User: The target is a bacterial DUF5615 domain-containing protein: MKIRFQADVDLNHIIVKATLRRESLIDFQSAQTANLDSLSDLEVLAVAARLGRVLVSHDRKTMPLNFSEFITQTRSSGVIIIPQNISIRAAVEDIVLIWEASEAEEWINRIHILPL

The starting nanobody, numbered sequentially along its chain, is: QLQLVETGGGLVKPGGSLRLSCVVSGFTLSDYNMAWVRQAPGKELEWVSTIINKIDFKYYEDSVRGRFTISTDNAKNTLYLQMSSLKPEDTAVYYCARLTIDSINNIEYFGPWGQGTQVTVSS

Predicted starting complex, target first:
Amino acid sequence: MKIRFQADVDLNHIIVKATLRRESLIDFQSAQTANLDSLSDLEVLAVAARLGRVLVSHDRKTMPLNFSEFITQTRSSGVIIIPQNISIRAAVEDIVLIWEASEAEEWINRIHILPL
Amino acid sequence: QLQLVETGGGLVKPGGSLRLSCVVSGFTLSDYNMAWVRQAPGKELEWVSTIINKIDFKYYEDSVRGRFTISTDNAKNTLYLQMSSLKPEDTAVYYCARLTIDSINNIEYFGPWGQGTQVTVSS
């Protein structure tokens, strides 16, 4: 199945907009639409998992640690970490490539930090 | 009794390489998250790198990305930091530490710690 993405609150919204401009078929839900703005990392992971979405976040400090604990009890659809120091263009190119070249099933309980 | 012992530090010229080792006893390394942290003279502790063993995930502080590599040898219960392209600003005491997370409060805890190993990068 095609990957569906969930933006975390901290994700630069320009990345979401640029991704959708590059490939309009991508389903990339905003943090506002999912009501994430007061949730903990574990709660955000739970929302993304319930929705069957790969979480996309800038949080490389605590999100990977919380993910490792989360998947001991609950199946995750996956996490992508985008470091703040890569360009928006590079981030968008990698997200589109992931969507084109992989399936949602490959991301179950997977976490990856960009760039590819 | 939990023990972490760092070795492999020393004096090296800029551009050189060192490999730090952290031998762990009292717990199984592969069951825990581990970190390298350093302290330069007169500075606060600075996180360097983490390995999350459950998911085989490694990540690095920006200034060391591409130069340092964290790894483990689970058979030897040993954590490593391979350092290359060393710079004077890498001069510090390097500590290994066990890392845990309080997921309710989103707080990282470092400890127990090793005694540290001195790395000096100087011309």

Model: All structures and binding outcomes here are computer predictions, not measurements.

User: The first round changes the binder's tyrosine 59 to aspartate, in CDR2. Tyr59 rests against the target's Arg60 and Pro64 and hydrogen-bonds to its Lys61 backbone. Does predicted binding go down?

Model: No, it is predicted to rise sharply. Asp59 forms a salt bridge with Arg60, and this charge pairing probably outweighs the lost contacts. The variant becomes the template, the best design so far, on which edits are made and judged.

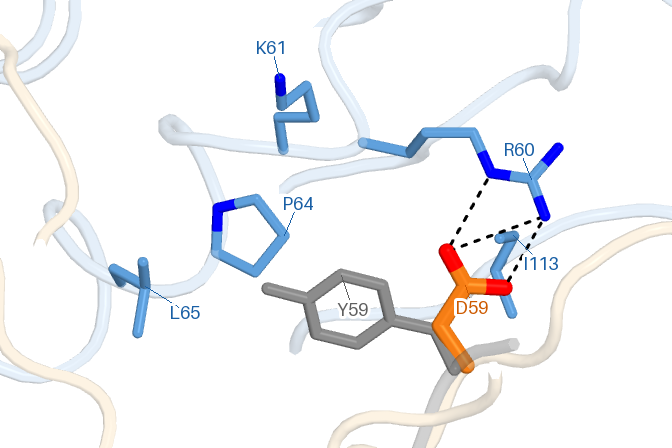
Tyrosine 59 to aspartate near target Arg60, Lys61 and Pro64, with the old side chain gray, the new one orange and target residues blue. In every panel, a dashed line is a polar contact in that particular model; the text counts only contacts that most of the models share.

User: What happens to affinity with threonine 100 to aspartate, in CDR3? Thr100 has no steady contact with the target.

Model: Predicted affinity holds steady, so the template stays. Asp100 only grazes the target's Leu65, apparently too little to matter.

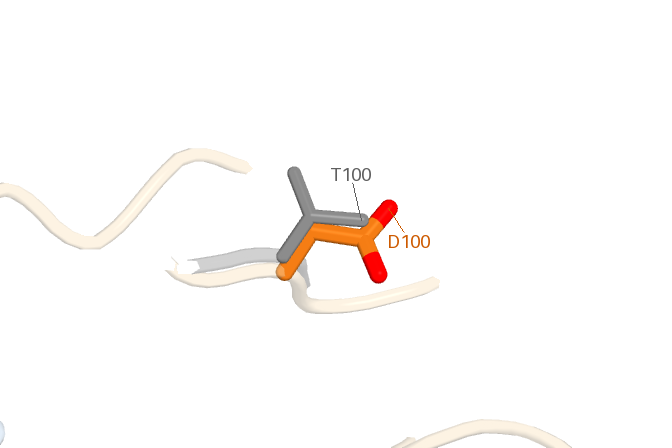
Threonine 100 to aspartate, with no target residue close enough to draw.

User: CDR3's Ser103 touches the target's Leu42 and hydrogen-bonds to its Asn66. Would serine 103 to leucine give me a better binder?

Model: No, an equivalent one is predicted, and Ser103 stays. Leucine lies against target Leu42, Asn66 and Glu69, while binder Asn106 gains a hydrogen bond to target Asp41. These gains may just offset the loss of serine's hydrogen bond.

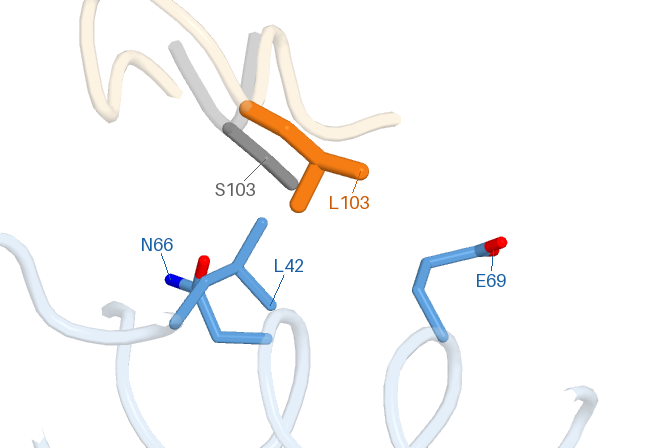
Serine 103 to leucine beside target Leu42, Asn66 and Glu69.

User: How does isoleucine 55 to histidine change affinity? In CDR2, Ile55 nestles against the target's Phe67, Ser68, Ile71 and Ile111.

Model: It is expected to lower it greatly, and the template is unchanged. No reliable bound arrangement emerges, so the new contacts are unknown. A polar ring probably suits this largely hydrophobic patch poorly.

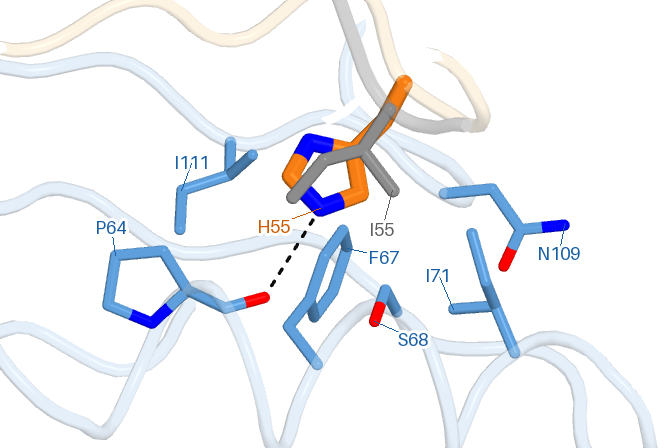
Isoleucine 55 to histidine among target Phe67, Ser68, Ile71 and Ile111.

User: Would you expect lysine 54 to arginine, also in CDR2, to help engagement? The template's Lys54 only brushes the target's Ser68 and Thr72.

Model: Yes, it is predicted to help, and this becomes the template. On the target, Arg54 hydrogen-bonds to the backbone and side chain of Ser68, forms a salt bridge with Glu69, and lies against Ile71 and Thr72. The charge is unchanged, so the gain likely comes from arginine's longer reach and additional hydrogen-bond donors.

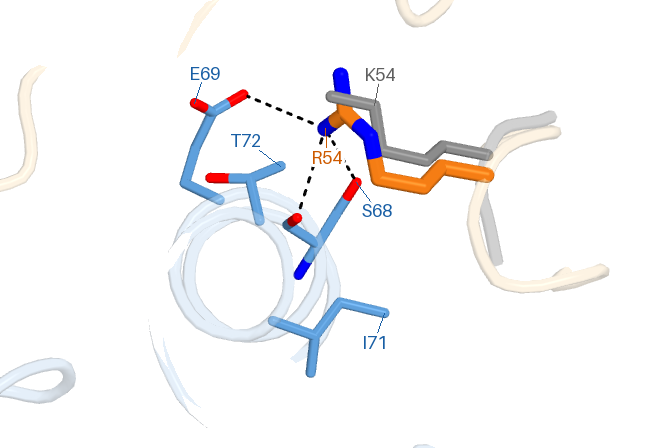
Lysine 54 to arginine beside target Ser68, Glu69, Ile71 and Thr72.

User: CDR2's Phe57 contacts the target's Pro64, Ile111 and Ile113. After phenylalanine 57 to leucine, does binding go down?

Model: Yes, predicted binding drops, so Phe57 stays. Leucine keeps Pro64 and Ile113 but misses Ile111, suggesting that the larger ring spans this surface better. Binder Leu99 and Ser103 also lose contacts, although Asp59 and Asn105 gain some.

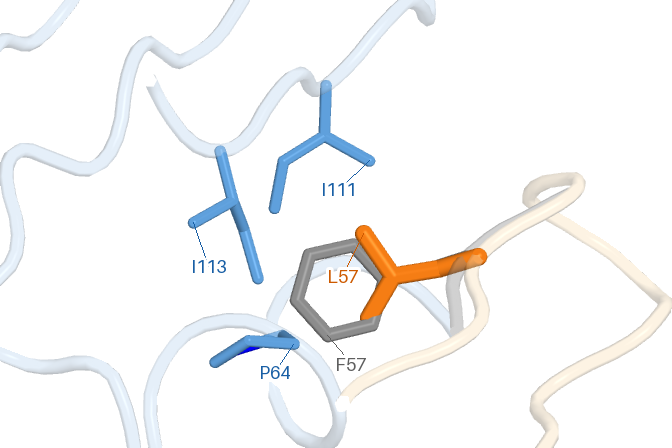
Phenylalanine 57 to leucine beside target Pro64, Ile111 and Ile113.

User: What happens to affinity with isoleucine 101 to threonine? This CDR3 residue sits against the target's Thr62 and Leu65.

Model: Computed affinity falls steeply, and the edit is dropped. Thr101 touches only Leu65, and binder Asn106 loses its hydrogen bonds to target Thr62 and Asn66. Isoleucine's nonpolar bulk may both cover the helix and position the loop.

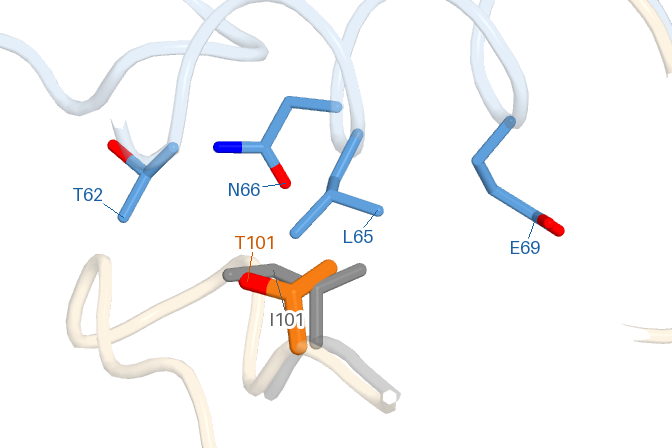
Isoleucine 101 to threonine near target Thr62, Leu65 and Asn66.

User: Would isoleucine 52 to tryptophan plus isoleucine 55 to aspartate give me a better binder? In CDR2, Ile52 touches target Pro64 and Leu65, while Ile55 meets the patch around target Phe67.

Model: No, a far worse one is predicted, and neither edit is kept. The binder cannot be placed with confidence. Tryptophan may crowd the helix, and aspartate may bury a charge, but this round cannot separate their effects.

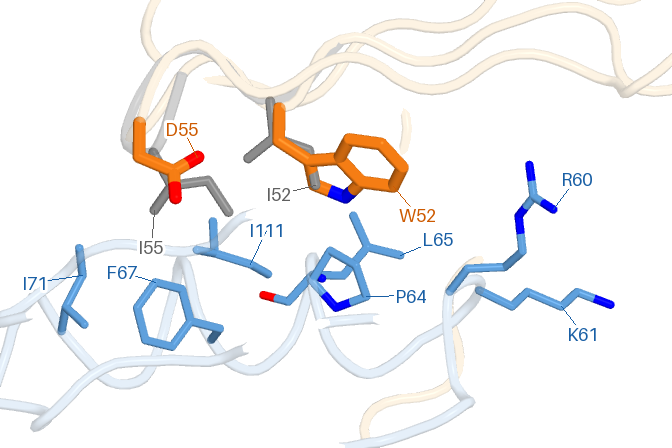
Isoleucine 52 to tryptophan and isoleucine 55 to aspartate, laid onto the template's pose near target Pro64, Leu65, Phe67 and Ile71.

User: CDR3's Asn106 hydrogen-bonds to the target's Thr62 and Asn66. How does asparagine 106 to arginine change affinity?

Model: It probably leaves it unchanged, according to the prediction, so the template stands. Arg106 makes no lasting contact, and binder Ser103 loses its contacts too. Neighbors may compensate: binder Asn105 takes over Thr62 and Asn66, and binder Ile107 meets target Lys61.

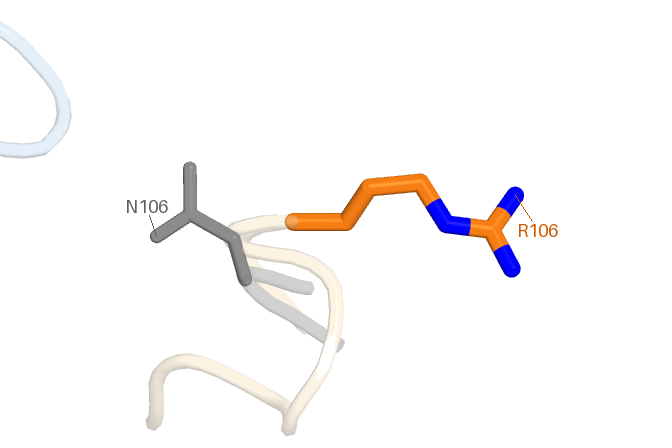
Asparagine 106 to arginine, with the old binder laid onto the new pose and no target residue close enough to draw.

User: Would you expect arginine 54 to lysine with phenylalanine 57 to leucine to help? Arg54 runs along the target helix from Ser68 to Thr72, and Phe57 covers target Pro64, Ile111 and Ile113.

Model: No, the pair is predicted to hinder engagement severely and is set aside. Lys54 retains the Glu69 salt bridge and Thr72 contact but loses target Ser68 and Ile71, while Leu57 again misses Ile111. The drop exceeds that with Leu57 alone, consistent with arginine making its own contribution.

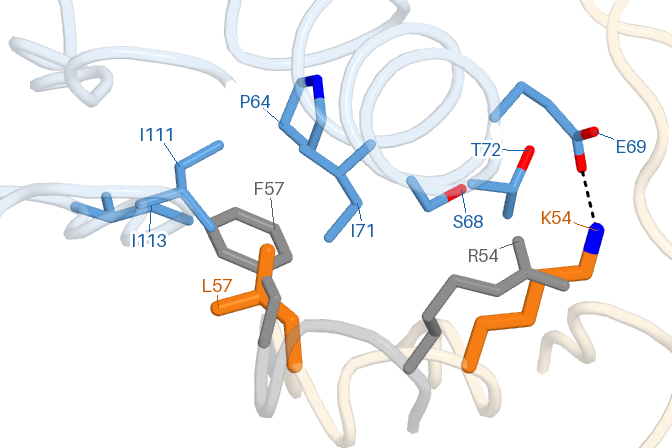
Arginine 54 to lysine and phenylalanine 57 to leucine near target Pro64, Ser68, Glu69 and Ile111.

User: CDR3's Leu99 leans on the target's Leu65. Does binding go down after leucine 99 to isoleucine?

Model: No, modelled binding stays level, and Leu99 remains. Ile99 also meets Leu65, so these similarly sized nonpolar residues seem interchangeable here.

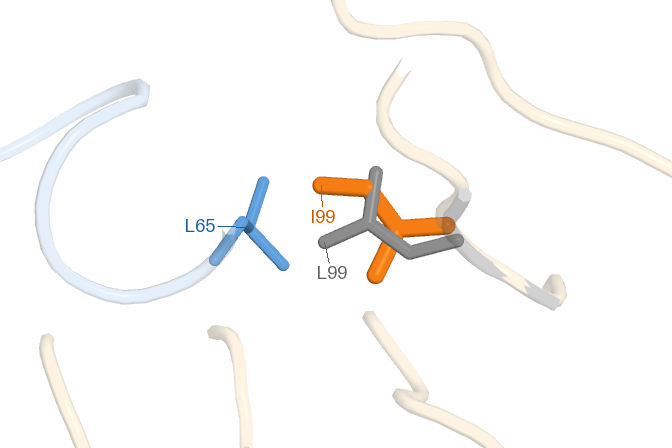
Leucine 99 to isoleucine beside target Leu65.

User: What happens to affinity with isoleucine 52 to serine, at the CDR2 contact with target Pro64 and Leu65?

Model: Predicted affinity falls sharply, so Ile52 stays. There is no dependable pose to inspect, but small, polar serine probably cannot cover those nonpolar residues.

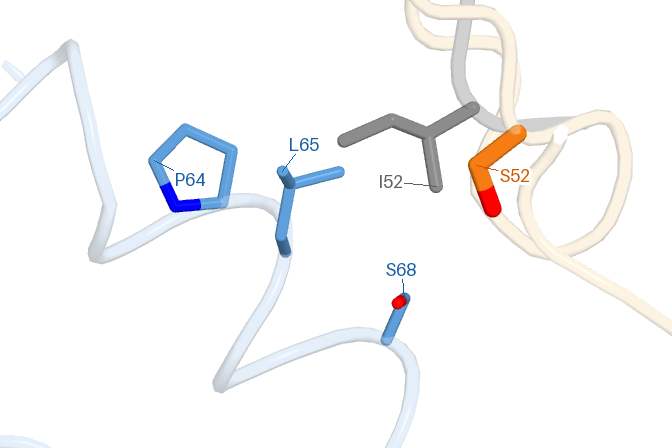
Isoleucine 52 to serine near target Pro64, Leu65 and Ser68.

User: Would isoleucine 55 to valine plus lysine 58 to threonine give me a better binder? In CDR2, Ile55 contacts target Phe67, Ser68, Ile71 and Ile111, while Lys58 skims target Ile113.

Model: Yes, a better one is predicted, and both edits enter the template. Val55 keeps the same partners, and Thr58 still only skims Ile113. The contacts do not explain the gain, and neither edit can be credited alone.

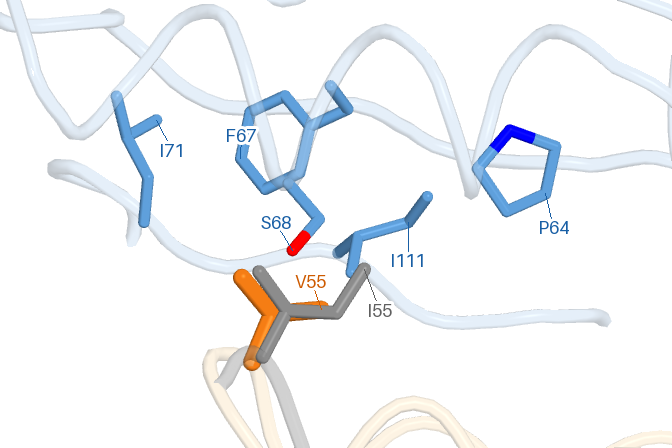
Isoleucine 55 to valine among target Phe67, Ser68, Ile71 and Ile111.

User: How does asparagine 33 to valine, in CDR1, together with leucine 99 to methionine change affinity? Both existing residues touch the target's Leu65.

Model: The pair is expected to lower it and is not carried forward. Val33 and Met99 both still touch Leu65, leaving the cause, and the edit responsible, unclear.

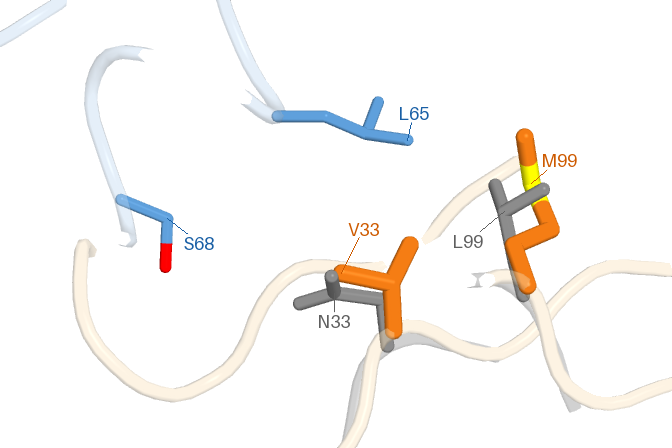
Asparagine 33 to valine and leucine 99 to methionine near target Leu65 and Ser68.

User: Would you expect isoleucine 52 to alanine with phenylalanine 57 to glycine to help? Between them, Ile52 and Phe57 cover target Pro64, Leu65, Ile111 and Ile113.

Model: No, predicted engagement suffers badly, and the template stays. No convincing pose emerges. Removing so much nonpolar surface probably hollows out the interface, though each edit's share is unknown.

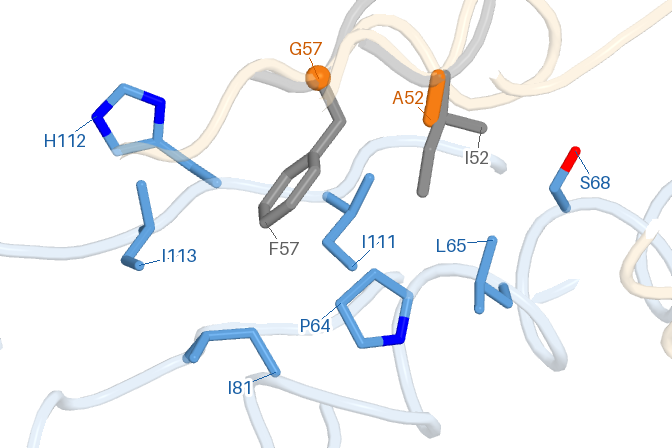
Isoleucine 52 to alanine and phenylalanine 57 to glycine, laid onto the template's pose near target Pro64, Leu65, Ile111 and Ile113.

User: Does binding go down after leucine 99 to threonine, where CDR3 meets the target's Leu65?

Model: No, computed binding stays level, and the template keeps Leu99. Thr99 hardly reaches Leu65, but binder Glu108 now rests against that residue, perhaps compensating.

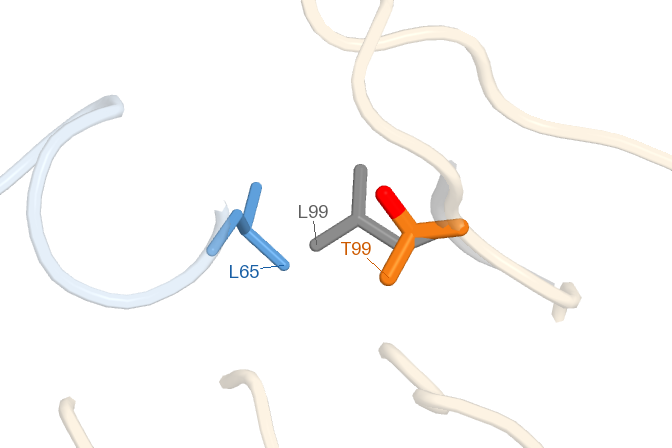
Leucine 99 to threonine beside target Leu65.

User: Which design ranks best overall?

Model: The one carrying lysine 54 to arginine, isoleucine 55 to valine, lysine 58 to threonine and tyrosine 59 to aspartate. It is predicted to bind far better than the start, with a confidently modelled interface.

Its sequence is: QLQLVETGGGLVKPGGSLRLSCVVSGFTLSDYNMAWVRQAPGKELEWVSTIINRVDFTDYEDSVRGRFTISTDNAKNTLYLQMSSLKPEDTAVYYCARLTIDSINNIEYFGPWGQGTQVTVSS

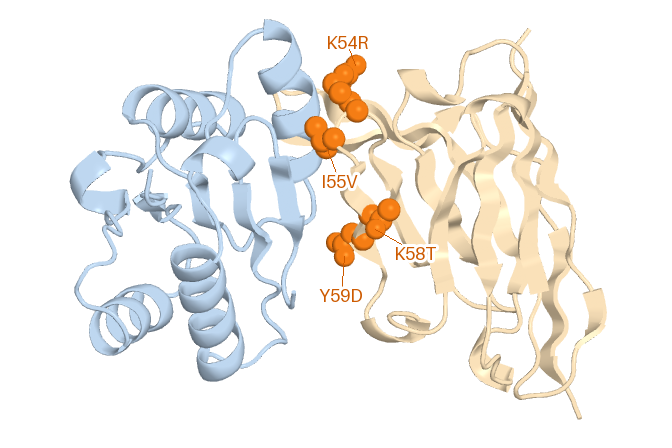
The whole final complex, with the target pale blue, the binder pale orange and side chains that differ from the start as orange spheres.

User: What does this target want from a binder?

Model: The predictions favor a hydrophobic center. In CDR2, that means isoleucine at 52 against target Pro64 and Leu65, valine or isoleucine at 55 against target Phe67, Ile71 and Ile111, and phenylalanine at 57 reaching target Ile111 and Ile113. CDR3 adds Ile101 over target Thr62 and Leu65.

Around that center they favor complementary charges: binder Asp59 facing target Arg60, and binder Arg54 pairing with target Glu69 while hydrogen-bonding to Ser68.

Binder positions 99, 100, 103 and 106 tolerate the single edits tried, without benefit. The predictions disfavor polar replacements at 52, 55 or 101, a smaller side chain at 57, lysine in place of Arg54, and Val33 combined with Met99.